The target is a transcription elongation factor from Rhodobacterales.

Target sequence: MDKQALKAAMLALEAAELQEAREHYEAYLQESRLAENEPHERDEMASARIAADLAHGFDAPIHDHEAKIMALRDMDFAPRDSVGPGAVVSWNGRNFVVAVATQRFEVDGETYMGISMDSPVYRKIDGLAAGETFEMNGIEITLDRVV

Starting minibinder sequence: SKELEENLKKLVEILKEVLEEYKEYIIKNEFTPAFEIELLVKTLDKAKAQGIKISEENVERLKEIIVEEVEKILQ

Predicted starting complex, target first:
């Protein structure tokens, strides 16, 4: 497993998410201002208000994606024997990266999902080694891989 | 109005598709206000691409429905 390629893929994923959030912010901000410059109807004023509200709302996702990028850059992805920051963990045919929360993504034909170290799932697996077990929703699960 | 209710139904159908895509993310990770906003916008983008009319009332209703649906997923 190439863990540096995995880190790079996660950084690229979060950079794309950040750019998308910024583009949404700018598009809604521009939409709100164009309606303000030409408002003549009640519907146009309502549309501008929606756009302004959505633009303002994007401050949070922009900040969150910036923080995820910073956390990933500072995180050590060196191979590990126990679950902790930067570890790749597997169970029931699923692969996870202990880092920041992400959608599913692919690297070299394998699917991964980032999980946050603030998540309930991380609290159950923190410090475990391959072959050890944890419980989720009353079901005992064996941790198949830690890298 | 009738149109308002019909458009809300279409928005909720799209929201459920989006939530299904992110269901495992929601269950296994923290649900944040930032992610809530991203779900809202993903839903609105899909709706606009389908020609569905977006009203201020239905946006506010959709925000409430997102919270309710996520709570169901987390139970």
């Amino acid at each position: 497993m190439d863990k540096q390629a995995l880190k790079a893929a996660m950084l690229a994923l979060e950079a794309a998410e950040l750019q998308e959030a910024r583009e949404h912010y700018e598009a809604y901000l521009q939409e709100s201002r164009l309606a303000e410059n030409e408002p003549h109807e009640r519907d146009e004023m309502a549309s501008a208000r929606i756009a302004a509200d959505l633009a303002h709302g994007f401050d949070a996702p922009i900040h969150d994606h910036e923080a995820k990028i910073m956390a990933l850059r500072d995180m050590d992805f060196a191979p590990r024997d126990s679950v902790g920051p930067g570890a790749v963990v597997s169970w029931n045919g699923r692969n996870f990266v202990v880092a920041v929360a992400t959608q599913r993504f692919e690297v070299d034909g394998e699917t991964y999902m980032g999980i946050s170290m603030d998540s309930p799932v991380y609290r159950k697996i923190d410090g475990l080694a391959a072959g050890e077990t944890f419980e989720m929703n009353g079901i005992e699960i064996t941790l198949d891989r830690v890298v | 109005s009738k149109e308002l209710e019909e458009n809300l139904k279409k928005l909720v159908e799209i929201l459920k598709e989006v939530l299904e895509e992110y269901k495992e993310y929601i269950i296994k990770n923290e649900f944040t206000p930032a992610f809530e906003i991203e779900l809202l916008v993903k839903t609105l983008d899909k709706a606009k691409a389908q020609g569905i009319k977006i009203s201020e009332e239905n946006v506010e209703r959709l925000k409430e429905i997102i919270v309710e649906e996520v709570e169901k997923i987390l139970q």

Every structure and binding outcome described here comes from computation, and none has been measured.

## Trial 1: K48I

Lys48, in the binder's second helix, only grazes the target's Tyr28 and Glu31. With K48I on the binder, predicted affinity falls below that of the starting design, which remains the baseline. Isoleucine keeps just a faint contact with Tyr28. The substitution removes a positive charge near the acidic Glu31 and offers little packing in return, which may explain the loss.

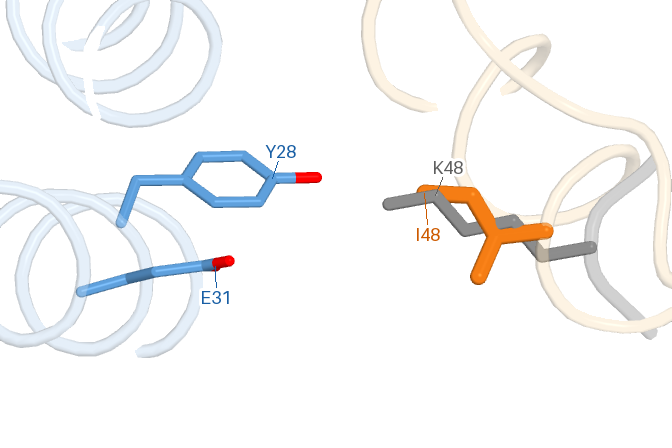
K48I beside target Tyr28 and Glu31, with the old side chain in gray, the new one in orange and target residues in blue. The close-ups each come from a single predicted structure, whose polar contacts are dashed; the text follows the consensus of the predictions, so the two can differ.

## Trial 2: I37F

Binder Ile37, also in the second helix, rests against target Gly57 and Phe58. In the I37F variant, the predicted hold on the target is stronger, and this design becomes the baseline. Phenylalanine keeps those contacts and extends to target Leu54 and Pro61. Glycine has no side chain, so it probably leaves a hollow on the target helix that a broad ring covers better than isoleucine does.

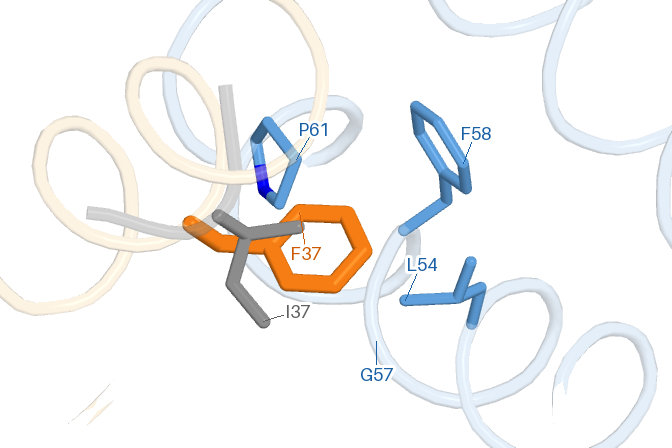
I37F with target Leu54, Gly57, Phe58 and Pro61.

## Trial 3: Y25F

Tyr25, in the binder's first helix, lies against Ala101 and Thr102 in a target loop. The prediction for Y25F is a neutral change, so tyrosine stays. Phenylalanine meets the same residues, suggesting that the hydroxyl contributes little.

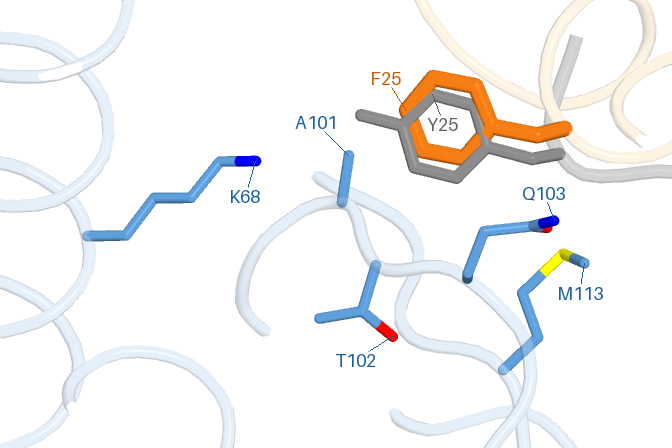
Y25F with target Lys68, Ala101, Thr102, Gln103 and Met113.

## Trial 4: E38Q

Binder Glu38 touches target Pro61 and hydrogen-bonds to His65, but also sits near the target's negatively charged Glu17. With E38Q, predicted affinity matches the baseline, which is retained. Glutamine still touches Pro61 while shedding both the repulsion and the hydrogen bond. These effects may cancel, or both may be small.

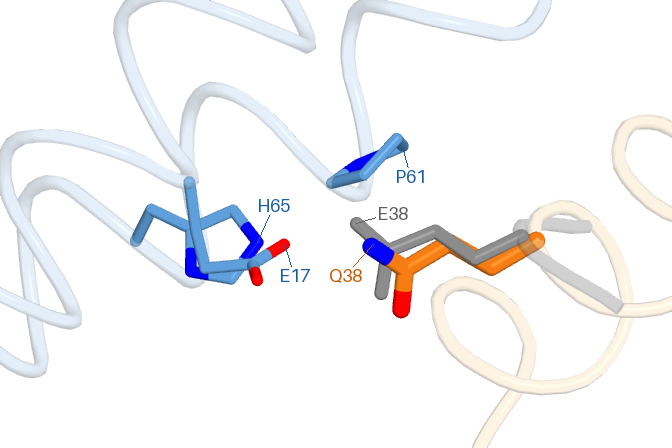
E38Q with target Glu17, Pro61 and His65.

## Trial 5: I54V and E56H

The binder's loop residue Ile54 brushes target Ile50. Glu56, in its third helix, lies against target Ala46, Arg49 and Ile50 and forms a salt bridge with Arg49. In the variant with I54V and E56H, the modelled hold is essentially unchanged, and neither substitution is kept. Valine still brushes Ile50, which is also histidine's only remaining partner. The Arg49 salt bridge appears dispensable, perhaps because water weakens exposed charge pairs.

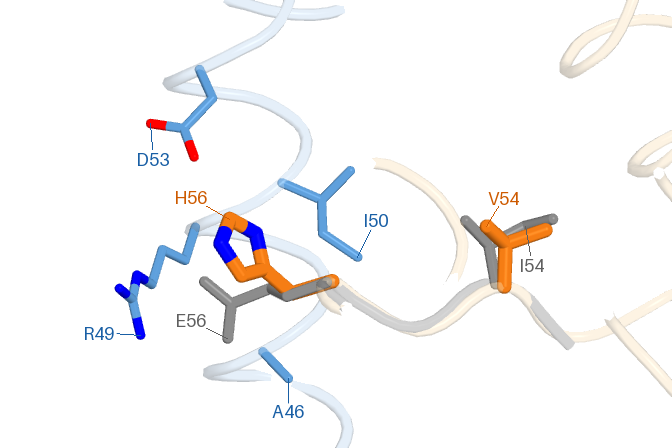
E56H and I54V with target Ala46, Arg49, Ile50 and Asp53.

## Trial 6: Y25I

Y25I replaces the binder ring that rests on target Ala101 and Thr102 with a branched side chain. The computed result is neutral, leaving the baseline in place. Isoleucine shifts toward target Thr102 and Gln103. Since phenylalanine is also tolerated, this loop seems to accept nonpolar surfaces of different shapes.

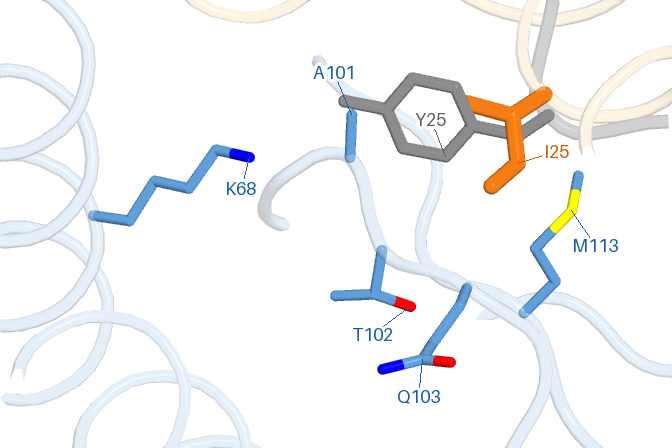
Y25I with target Lys68, Ala101, Thr102, Gln103 and Met113.

## Trial 7: E38T

E38T shortens the binder side chain that meets target Pro61 and His65 near Glu17. Predicted affinity is level with the baseline, so the substitution is dropped. Threonine makes only glancing contact with Pro61, implying that glutamate's contacts bring little net benefit.

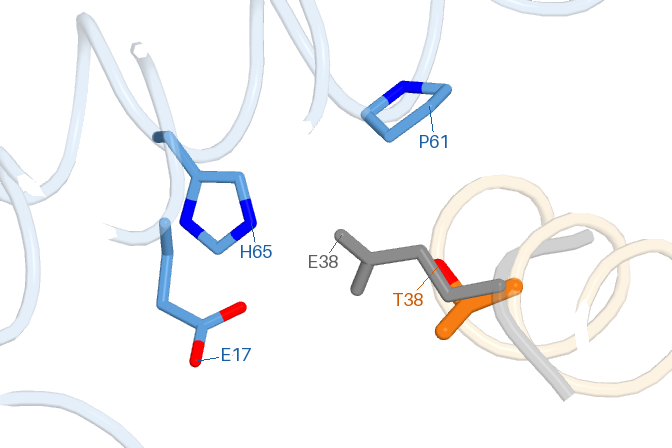
E38T with target Glu17, Pro61 and His65.

## Trial 8: K28L

Lys28, in the binder's first helix, lies on the target's nonpolar Phe96, Val121 and Met136. The K28L variant is predicted to hold the target more strongly and becomes the baseline. Leucine has the same partners, so the gain probably reflects a better chemical match. It can bury hydrocarbon against this patch without the cost of drawing a charged group away from water.

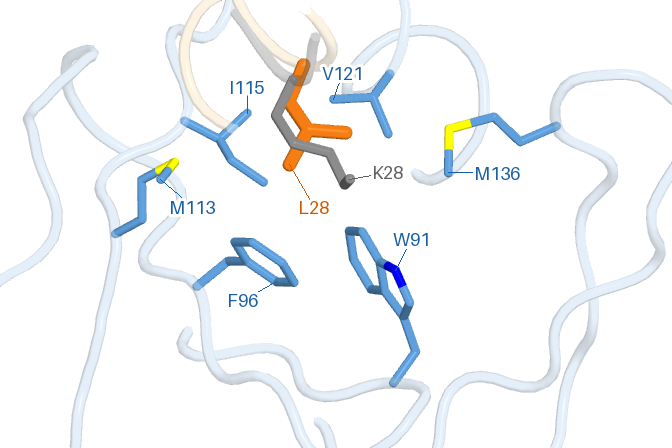
K28L with target Trp91, Phe96, Met113, Ile115, Val121 and Met136.

## Trial 9: E24L and F37H

Binder Glu24 forms a salt bridge with target Arg94 and touches Phe96 and Met113, while binder Phe37 covers target Leu54, Gly57, Phe58 and Pro61. Together, E24L and F37H give a predicted improvement, and both enter the baseline.

Leucine gives up the salt bridge but lies against Arg94, Phe96 and Met113. Histidine preserves the ring's contacts and adds a hydrogen bond to the backbone of target Leu54. A flat ring that also satisfies a backbone polar group plausibly suits this site, although this trial alone cannot separate the substitutions.

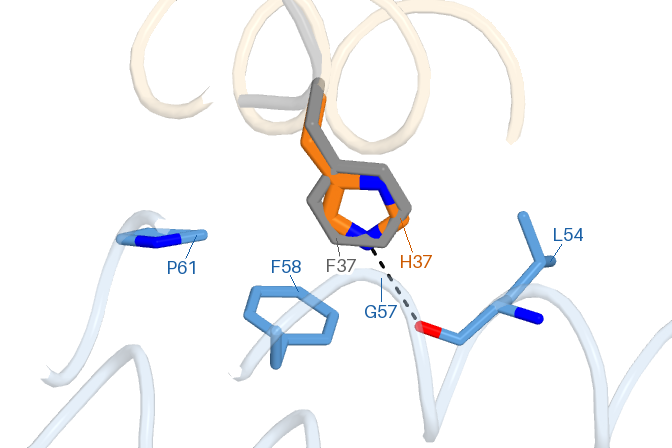
F37H with target Leu54, Gly57, Phe58 and Pro61.

## Trial 10: E38Q and V41I

Binder Glu38 contacts target Pro61 and His65, and binder Val41 sits against the target's aromatic His24, Tyr28 and Phe58. With E38Q and V41I, predicted affinity matches the baseline, and neither is adopted. Glutamine retains the His65 hydrogen bond this time, and isoleucine additionally reaches target Leu54. The extra packing brings no evident gain, so valine may already fill the site adequately.

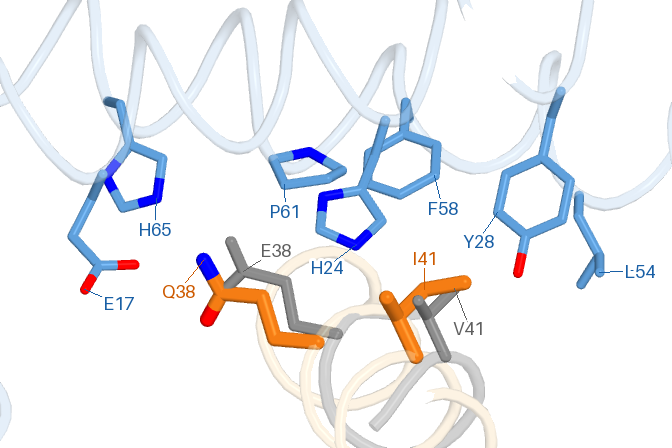
V41I and E38Q with target Glu17, His24, Tyr28, Leu54, Phe58, Pro61 and His65.

## Trial 11: N29M and E38Q

Asn29, in a binder loop, touches target Ala101 and hydrogen-bonds to the backbone of Gly114 and Ser116. Binder Glu38 meets target Pro61 and His65. In the variant with N29M and E38Q, the expected hold is about the same, and the baseline stands. Methionine loses the hydrogen bonds but lies along target Ala101, Met113 and Ile115, while glutamine makes no lasting contact. Nonpolar packing may compensate for the lost bonds, as may a new backbone hydrogen bond between binder Leu28 and target Val121.

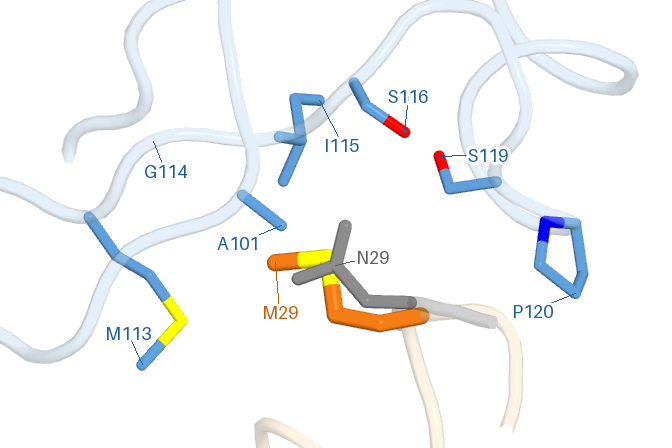
N29M with target Ala101, Met113, Gly114, Ile115, Ser116, Ser119 and Pro120.

## Trial 12: E38F and S55A

E38F replaces the binder glutamate beside target Pro61 and His65, and S55A alters a binder loop residue that skims target Ile50. The predicted effect is neutral, so neither is carried forward. Phenylalanine merely grazes target Gln103, and alanine still skims Ile50. Unlike the ring at binder position 37, this one apparently finds no surface to settle against.

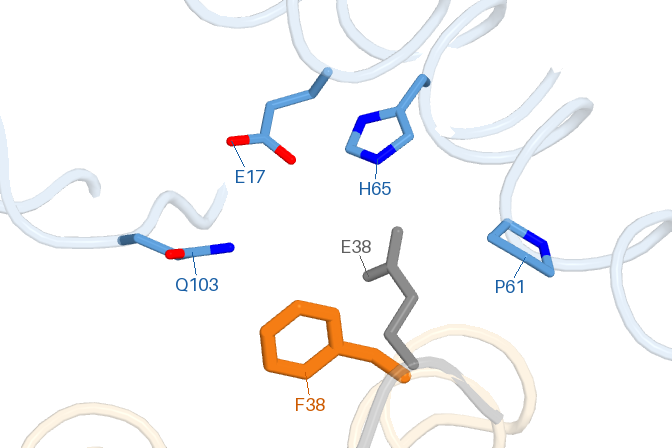
E38F with target Glu17, Pro61, His65 and Gln103.

## Trial 13: A34K and K63R

Ala34, in the binder's second helix, fits against target Ala60, Pro61 and Asp64. Binder Lys63 forms a salt bridge with target Asp53. With A34K and K63R, predicted affinity decreases, and both are discarded.

Arginine preserves the salt bridge. The new lysine touches Ala60 and Asp64 but loses Pro61, as does binder His37. A long side chain at position 34 may disturb the close fit between the helices, though neither substitution is tested alone.

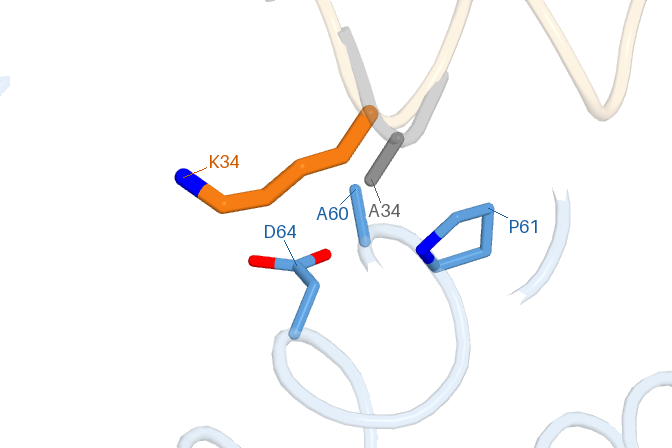
A34K with target Ala60, Pro61 and Asp64.

## Trial 14: I66L

Ile66, in the binder's third helix, has no persistent contact with the target. In the I66L variant, the modelled hold is much the same, so isoleucine remains. Leucine makes no steady contact either, as might be expected of a conservative exchange away from the interface.

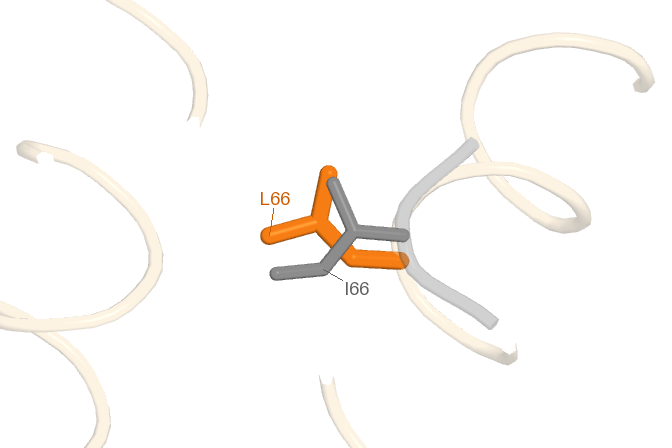
I66L, with no target residue close enough to be drawn.

## Trial 15: L24E

Binder Leu24 rests on target Arg94, Phe96 and Met113, and L24E restores the original glutamate. The computed change is neutral, and leucine stays in the baseline. Glutamate forms salt bridges with target Arg94 and Arg104 while still touching Phe96 and Met113. Because this variant differs from the baseline that preceded trial 9 only by F37H, histidine is the likely source of that trial's gain.

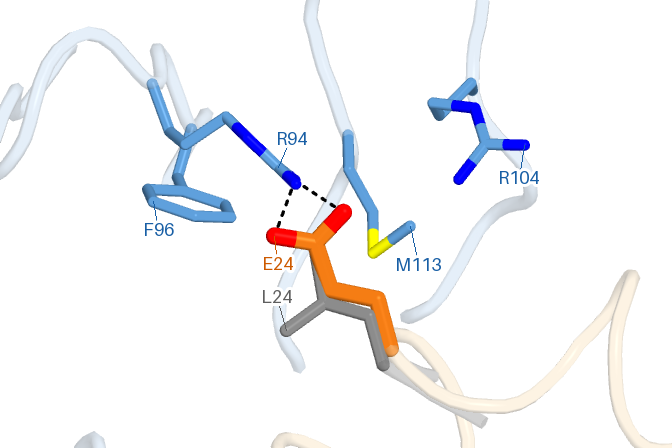
L24E with target Arg94, Phe96, Arg104 and Met113.

## Trial 16: E30D and E38G

The binder's loop residue Glu30 lies near the like-charged target Asp118, and binder Glu38 contacts target Pro61 and His65 near Glu17. With E30D and E38G, predicted affinity is comparable to the baseline, which is kept. Aspartate lightly touches target Asp118, Ser119 and Pro120, and glycine has no stable contact. Tolerance of even glycine supports the view that the side chain at position 38 matters little.

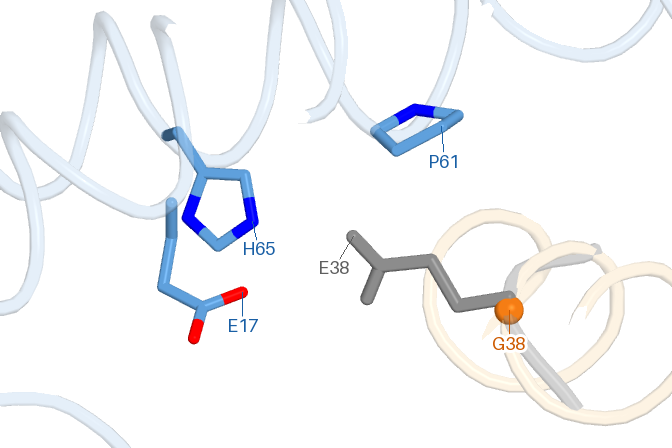
E38G with target Glu17, Pro61 and His65.

## Trial 17: L24V

L24V shrinks the binder side chain lying on target Arg94, Phe96 and Met113. The variant's predicted hold is essentially unchanged, and leucine is retained. Valine reaches only Met113. With glutamate, leucine and valine all faring alike, neither charge pairing nor broad packing seems decisive here.

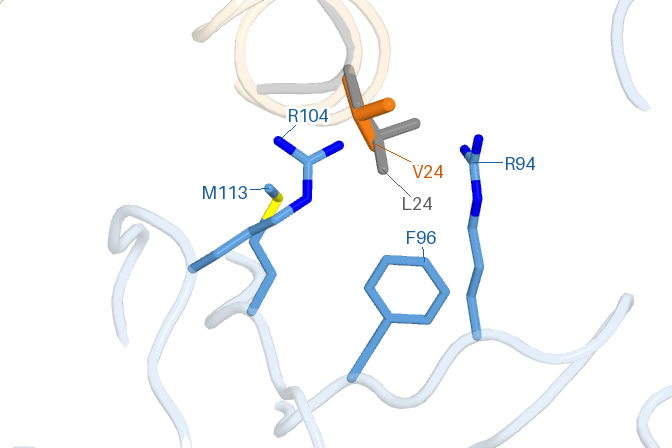
L24V with target Arg94, Phe96, Arg104 and Met113.

## The resulting design

The best design is the baseline established in trial 9. It carries E24L, K28L and I37H, the last reached by way of phenylalanine. It is predicted to bind far better than the starting design, with a confidently modelled interface.

Final sequence: SKELEENLKKLVEILKEVLEEYKLYIILNEFTPAFEHELLVKTLDKAKAQGIKISEENVERLKEIIVEEVEKILQ

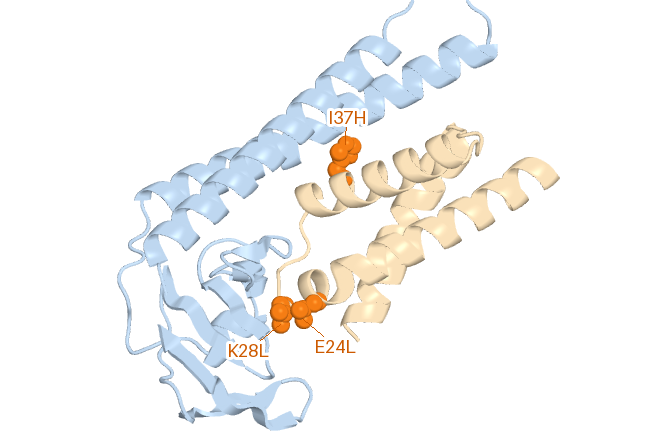
The final complex, with the target in pale blue, the binder in pale orange and side chains that differ from the start as orange spheres.

## What the target asks of a binder

The predictions favor close matching at two sites. Binder position 28 does better with nonpolar leucine than with lysine against target Phe96, Val121 and Met136. Position 37 benefits from a flat ring over target Leu54, Gly57, Phe58 and Pro61, preferably histidine, which can also hydrogen-bond to the backbone.

Around these sites, the models support valine or isoleucine at binder position 41 against the target's aromatic cluster, and a sizeable, largely nonpolar residue at position 25 against the loop around target Thr102. Position 29 accepts either asparagine's hydrogen bonds or methionine's packing. Positions 24 and 38 tolerate varied chemistry, and no replacement tried for Glu38 yields a predicted gain, even though each removes its repulsion with target Glu17.

The predictions argue against replacing binder Lys48 with isoleucine, since the lysine pairs with target Glu31 in the final model. More tentatively, they discourage a long side chain at binder position 34, where alanine fits closely against target Pro61 and its neighbors.